Shaping a minibinder for a bacterial variable large protein

A histidine sits where a loop meets a helix on the target, a bacterial variable large protein, with a proline on one side and an aspartate on the other. All effects on binding described here are computed, as are the structures, and none is measured.

The target sequence is MMANIVADLENIFSSVVTGAGDVVSSITNSTKGVVVKTTKAGGEVATTAIDTVGKVVSEGVNAASRAGVSSAQAVTGLVAGAIEGAKEVGEDVGTTTIEVSRGAIKGVSQVGGDVGEAAVSAVEGAIKAAGDIGADSGELAKGAVLGVLKAADEIGSEAGGIVKKALLGAVSLPHDIIDALLNGQDNK

The 65-residue starting binder is SRNKRNLAMWQAVQAAKAVIAKEGKLTKKKVDAFRKAYDALAEKYGFSEFEKELFAEFLEKYKEN

Predicted structure:
């Protein structure tokens, strides 16, 4: 099961390196397919699917690194595709968003990449997925922020500061949401 | 809608990034064009002054001399 997932992910990123077109959209669509395929093969939807989706994203980051694909583009596509795949199989997209964002940071940390950049890319992926599936982009962005902060905390005490600084300065993200979550504003 | 606002902001940045990835830098003409397009989106969707400043700073970082 995990060996099949790794092979599928390596094929995705090999195609991205050699292909034309929108890299993020290609990764999104292919990752959605992997999540749907992997969830069906597992036979159980609830707990197994959530753990599997996080692992798909973290292993996807490792595969992207081996293929020479930008971690930023890989994270955005992997996170968005995993959320969209979870929606298709009936998993809770909020919980999935938290776990796949955590998986993205874990994967980037493992390959020695920029966890601040990865955190921004994960939140971008949540916003993209929300648009693609008609979910609330503010809610999914909040979930992504929570997920990346959980992973940063697990990595070490300084990773949290790196992630927060990157999110607060990110040009691509809605600052009102980021500011409210990180600077202590009411986020109810 | 709030989704349309958040997507428009992200998509505007992705459009600029695509040009930067292809060309390495932005000509002054392209910086001006992206700034004008972003300001129109900001008026339509209500982007903050801070968000507009972040985008302007981003464009300047990649502007050719």
């Amino acid at each position: 099961m995990m060996a099949n997932i790794v092979a599928d992910l390596e094929n995705i990123f090999s195609s991205v390196v050699t292909g034309a077109g929108d890299v993020v959209s290609s990764i999104t669509n292919s990752t959605k397919g992997v999540v749907v395929k992997t969830t069906k093969a597992g036979g159980e939807v609830a707990t197994t699917a959530i753990d599997t989706v996080g692992k798909v994203v973290s292993e996807g980051v490792n595969a992207a690194s081996r293929a020479g694909v930008s971690s930023a583009q890989a994270v955005t596509g992997l996170v968005a595709g995993a959320i969209e795949g979870a929606k298709e199989v009936g998993e809770d997209v909020g919980t999935t968003t938290i776990e796949v964002s955590r998986g993205a940071i874990k994967g980037v940390s493992q390959v020695g990449g920029d966890v601040g950049e990865a955190a921004v890319s994960a939140v971008e992926g949540a916003i993209k997925a929300a648009g693609d599936i008609g979910a609330d982009s503010g809610e999914l962005a909040k979930g992504a922020v929570l997920g990346v902060l959980k992973a940063a905390d697990e990595i070490g005490s300084e990773a949290g500061g790196i992630v927060k600084k990157a999110l607060l300065g990110a040009v691509s993200l809605p600052h009102d949401i980021i500011d409210a979550l990180l600077n202590g504003q009411d986020n109810k | 809608s709030r989704n349309k606002r958040n997507l428009a902001m992200w998509q505007a940045v992705q459009a600029a990034k695509a040009v930067i990835a292809k060309e390495g830098k932005l000509t002054k003409k392209k910086v001006d064009a992206f700034r004008k397009a972003y300001d129109a989106l900001a008026e339509k969707y209500g982007f903050s002054e801070f968000e507009k400043e972040l985008f302007a700073e981003f464009l300047e970082k990649y502007k050719e001399n």

The binder's first helix contacts target residues around E124, S137 and P174, while its third helix meets target V171 and that histidine, H175. Every replacement is made in the binder, on the best design so far, and judged against it.

What comes of R to T at position 2 and V to R at position 13, where first-helix R2 forms a salt bridge with target D176 and V13 rests against target V171 and S172? Predicted affinity is far lower. No reliable binding pose emerges, perhaps because a charge pair is lost or a long, charged side chain crowds the target loop.

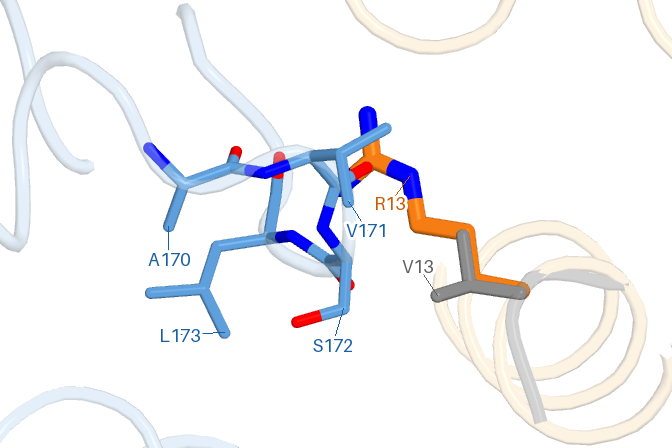
V to R at position 13 is overlaid on the earlier pose, with the old side chain gray, the new one orange, and target residues including V171 and S172 blue. Here and below, any dashes link polar atoms that lie close in one sampled model; only those that persist from model to model count as bonds in the text.

How about R to H at position 5, a first-helix residue that only grazes target P174 and D176? This is predicted to be deleterious. Histidine brushes P174 alone, and binder R2 gains contact with target I177. Losing positive charge near D176 may be the cost.

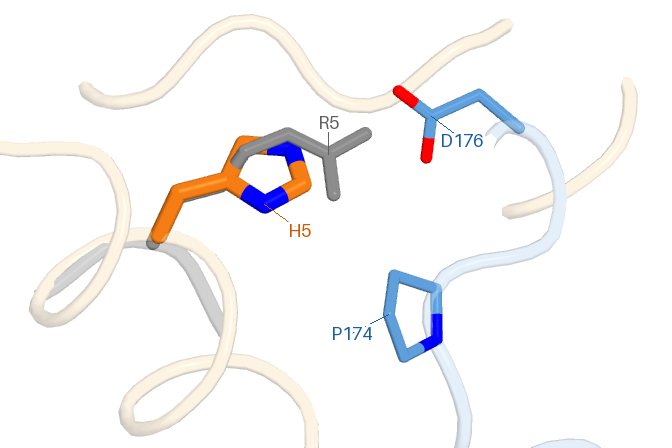
R to H at position 5 appears beside target P174 and D176.

Binder W10 lies against target E124 and K128, and third-helix F50 against target H175, so what follows from W to Y at position 10 and F to Y at position 50? The pair is predicted to improve binding and is carried forward. Both tyrosines keep those contacts, and Y50 adds a hydrogen bond to the backbone of target L168. Its hydroxyl may help, though neither replacement is tested alone.

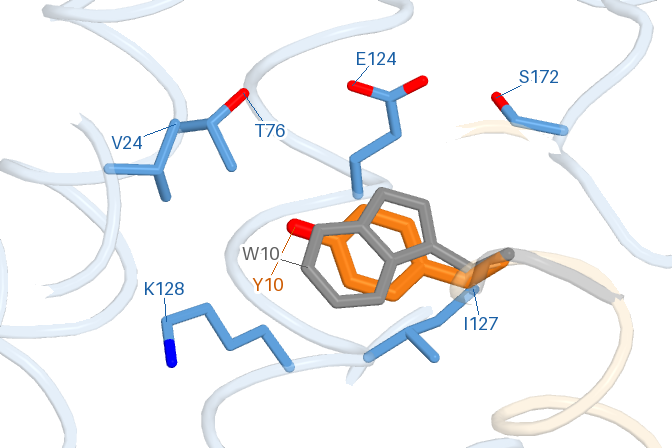
W to Y at position 10 is shown with target E124, I127 and K128.

What happens with N to T at position 6 and E to R at position 51? Binder N6 hydrogen-bonds to target S137 and touches P174, while third-helix E51 lies against target H175 and bonds to its backbone. The design is predicted to be strongly deleterious. Its placement is uncertain, possibly because the new side chains cannot reproduce those bonds.

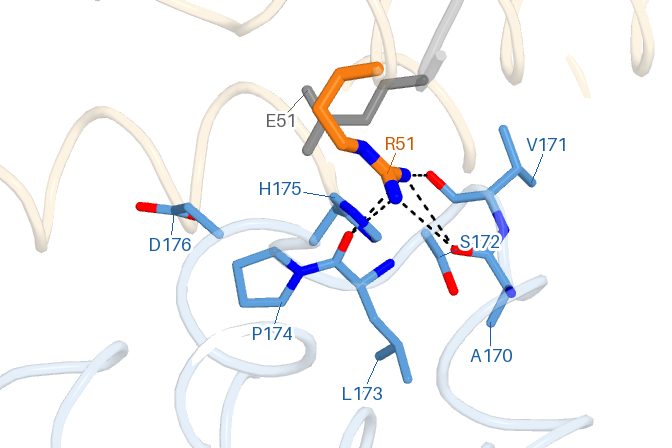
E to R at position 51 is drawn near target H175 and D176.

What does N to L at position 3 do, given that the asparagine hydrogen-bonds to target S137 and to the backbone of A135 and S137? Predicted affinity is lower. Leucine merely skims S137, and its nonpolar side chain cannot make those bonds, which probably outweighs a new salt bridge between binder R5 and target D176.

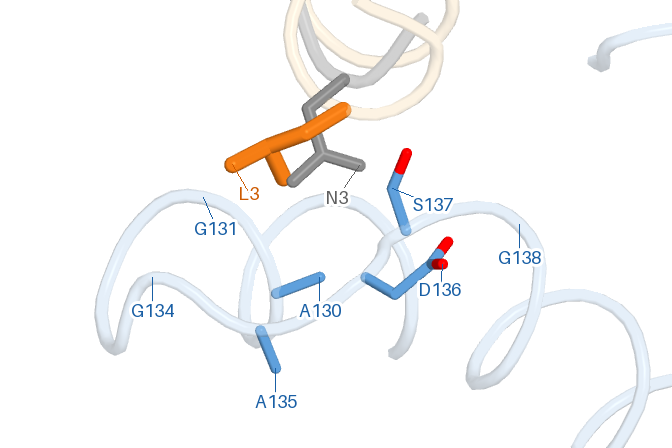
N to L at position 3 appears with target A135, D136 and S137.

How do V to M at position 13 and L to W at position 54 fare, when V13 contacts target V171 and S172, and third-helix L54 contacts target G169, V171 and H175? They are predicted to impair binding severely. No convincing complex results, suggesting too little room for one or both larger side chains.

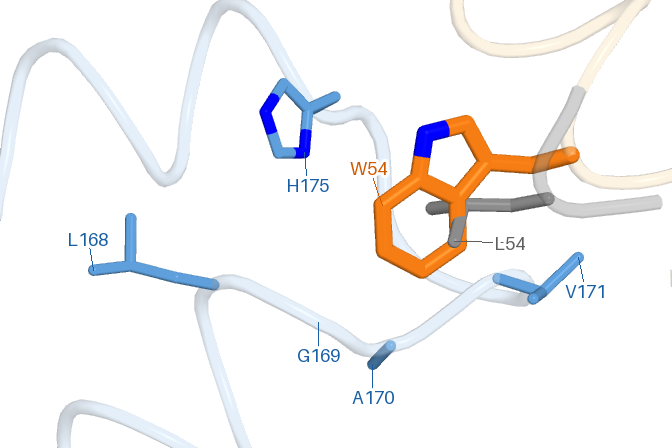
L to W at position 54 is shown by target G169, V171 and H175.

And F to M at position 58, where the third helix leans on target V171? The replacement is predicted to be neutral and is not kept. Methionine hardly reaches V171, but binder Q14 gains a hydrogen bond to target E124, which may compensate.

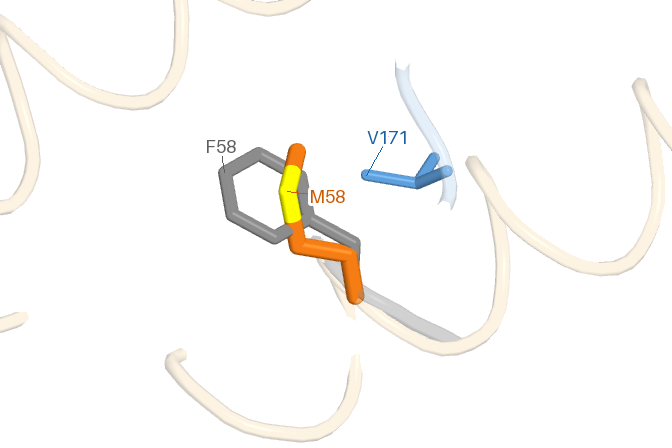
F to M at position 58 appears next to target V171.

What about N to D at position 6, whose asparagine bonds to target S137 and touches P174? This is predicted to be beneficial and joins the best design so far. Aspartate preserves both interactions and also nestles against S137, while binder R2 picks up target I177. A charged group of nearly the same shape may accept the serine's hydrogen bond more strongly.

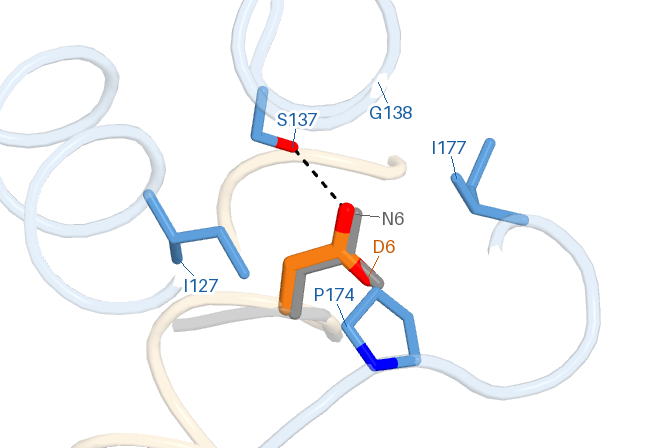
N to D at position 6 is drawn with target S137 and P174.

Binder R5 skirts target P174 and D176, and M9 rests on target S172 and L173, so what do R to I at position 5 and M to F at position 9 bring? Predicted affinity is much lower. The binder cannot be placed reliably. A rigid ring may fit the loop less well than flexible methionine, and the lost charge may contribute.

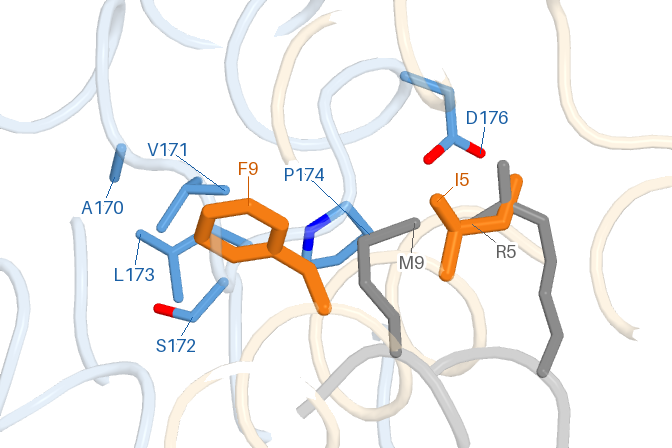
M to F at position 9 and R to I at position 5 are overlaid on the earlier pose near target S172, L173 and P174.

What results from R to K at position 5, at the fringe of target P174 and D176, with L to F at position 7, in light contact with target I127 and G131? Together they are predicted to impair binding greatly. Lysine just reaches D176, and phenylalanine presses on target K128 and G131. These contacts do not explain the loss.

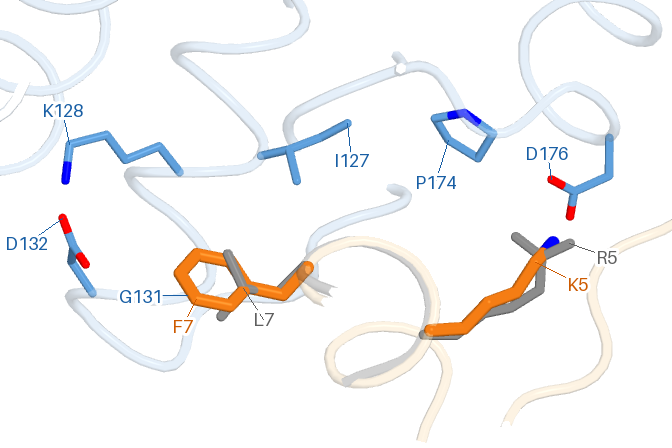
L to F at position 7 and R to K at position 5 appear with target K128, G131 and D176.

How does the design respond to R to K at position 2 and L to E at position 54? Binder R2 pairs with target D176 and touches G138 and I177, while L54 covers target G169, V171 and H175. The combination is predicted to be highly deleterious. It has no dependable pose, plausibly because burying glutamate is costly, although lysine may also be a poor substitute for arginine.

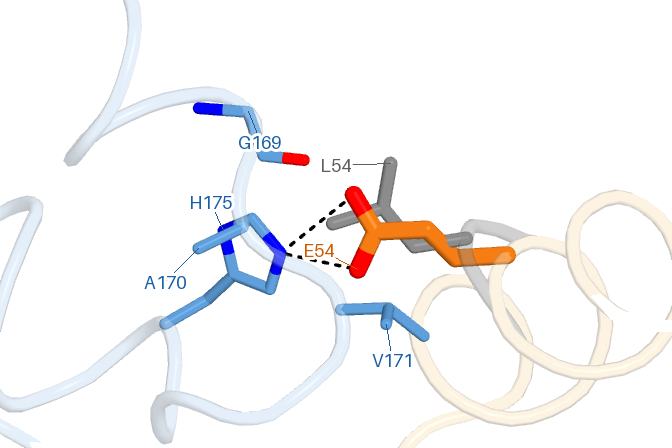
L to E at position 54 is shown near target G169, V171 and H175.

What if M to F at position 9 accompanies Y to L at position 50? Binder M9 meets target S172 and L173, and Y50 touches target H175 and bonds to the L168 backbone. Predicted affinity is far lower, with no clear binding arrangement. Leucine lacks the bonding hydroxyl, and phenylalanine is again a suspect, though its effect is not isolated.

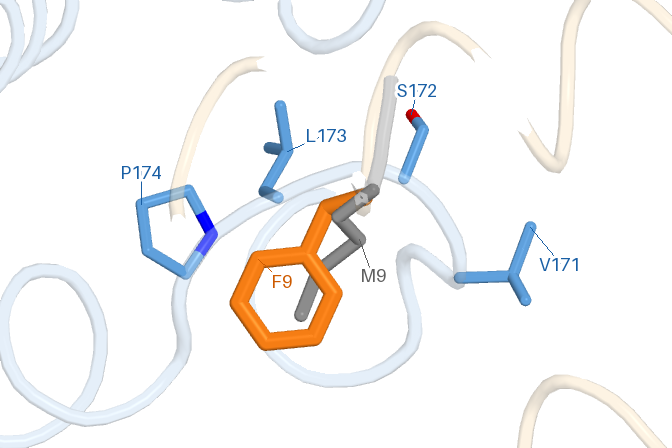
M to F at position 9 is drawn beside target S172 and L173.

What is the effect of K to R at position 17, which forms a salt bridge with target E124, plus K to Q at position 30, a second-helix residue without lasting target contact? Predicted affinity is higher, and both are retained. Arginine keeps the bridge and glutamine makes no steady contact, while packing is lost between binder N3 and target D136 and between binder Y10 and target K128. Arginine's broad charged group may suit E124, but the contacts leave the cause open.

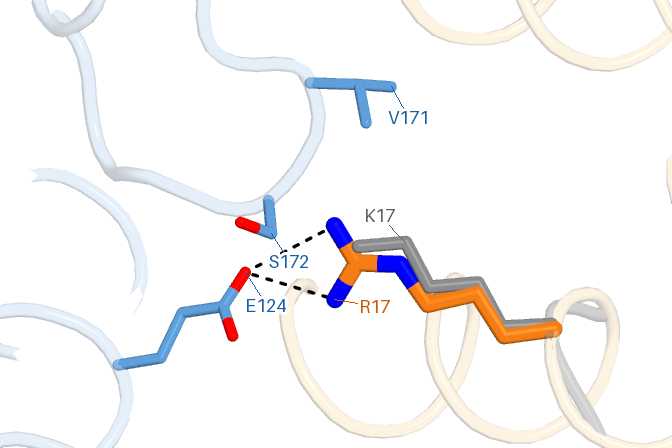
K to R at position 17 appears with target E124.

What does E to A at position 51 change, given that the glutamate bonds to the backbone of target H175 but sits near the like-charged D176? It is predicted to impair binding. Alanine has no stable contact, and despite some gains elsewhere, binder R2 loses its salt bridge, Y50 its hydrogen bond and M9 its contact with target L173. The glutamate's grip seems worth the repulsion.

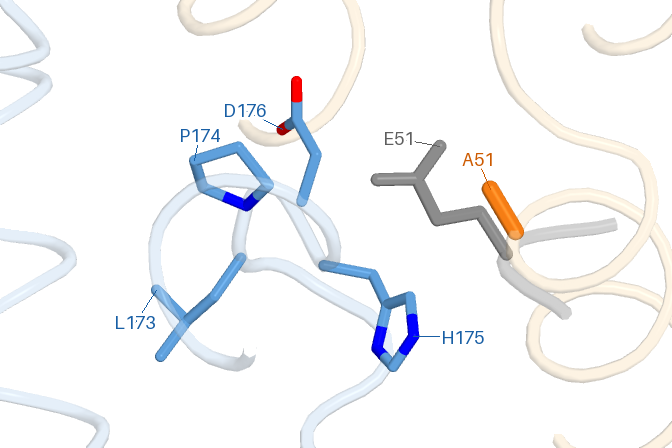
E to A at position 51 is shown beside target H175 and D176.

Where do L to W at position 7 and V to F at position 13 lead, when L7 grazes target I127, K128 and G131, and V13 sits on target V171 and S172? They are predicted to be strongly deleterious. No trustworthy pose is found, perhaps because the bulky rings hold the first helix away.

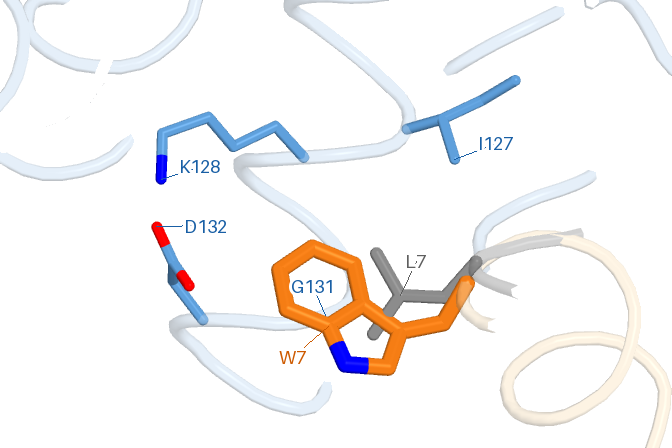
L to W at position 7 is drawn with target I127, K128 and G131.

How do E to L at position 51 and L to V at position 54 turn out, with E51 bonded to the backbone of target H175 and L54 against target G169, V171 and H175? Predicted affinity is much lower, and the binding geometry is unresolved. Leucine cannot supply that bond, and the shorter valine may leave a gap.

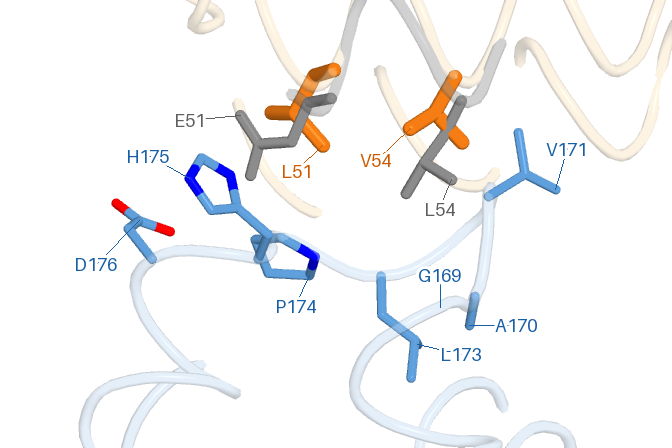
L to V at position 54 and E to L at position 51 appear near target V171 and H175.

The best design overall carries D6, Y10, R17, Q30 and Y50. Its predicted affinity is far higher than that of the start, and its interface is modelled with confidence.

Its sequence is SRNKRDLAMYQAVQAARAVIAKEGKLTKKQVDAFRKAYDALAEKYGFSEYEKELFAEFLEKYKEN

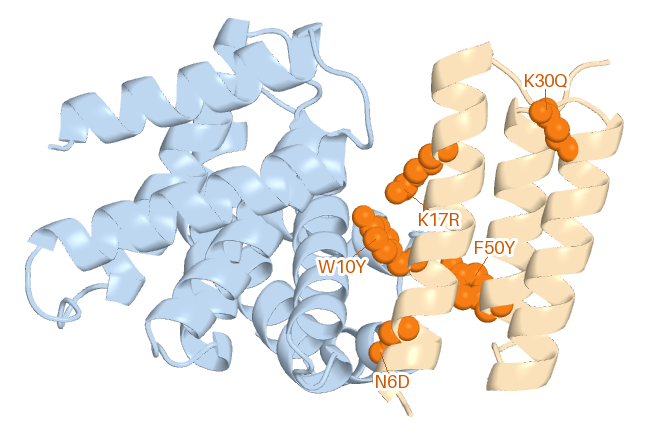
The final complex shows the target in pale blue and the binder in pale orange, with side chains that differ from the start as orange spheres.

What, then, does this target want from a binder? The predictions favor short hydrogen-bonding side chains, N3 and D6, at target S137, and arginines at positions 2 and 17 opposite target D176 and E124. Around target H175, they favor binder Y50 and E51, which both pack and bond to the backbone. Binder M9, V13, L54, F55 and F58 give nonpolar cover to the target loop around V171, with methionine tolerated at 58, and Y10 lays a ring against target E124.

The predictions argue against removing the hydrogen-bonding groups at binder positions 3 and 51, or placing histidine at 5. They also disfavor bulkier side chains at 7, 9 and 13 and changes of size or charge at 54, though those warnings rest on paired replacements.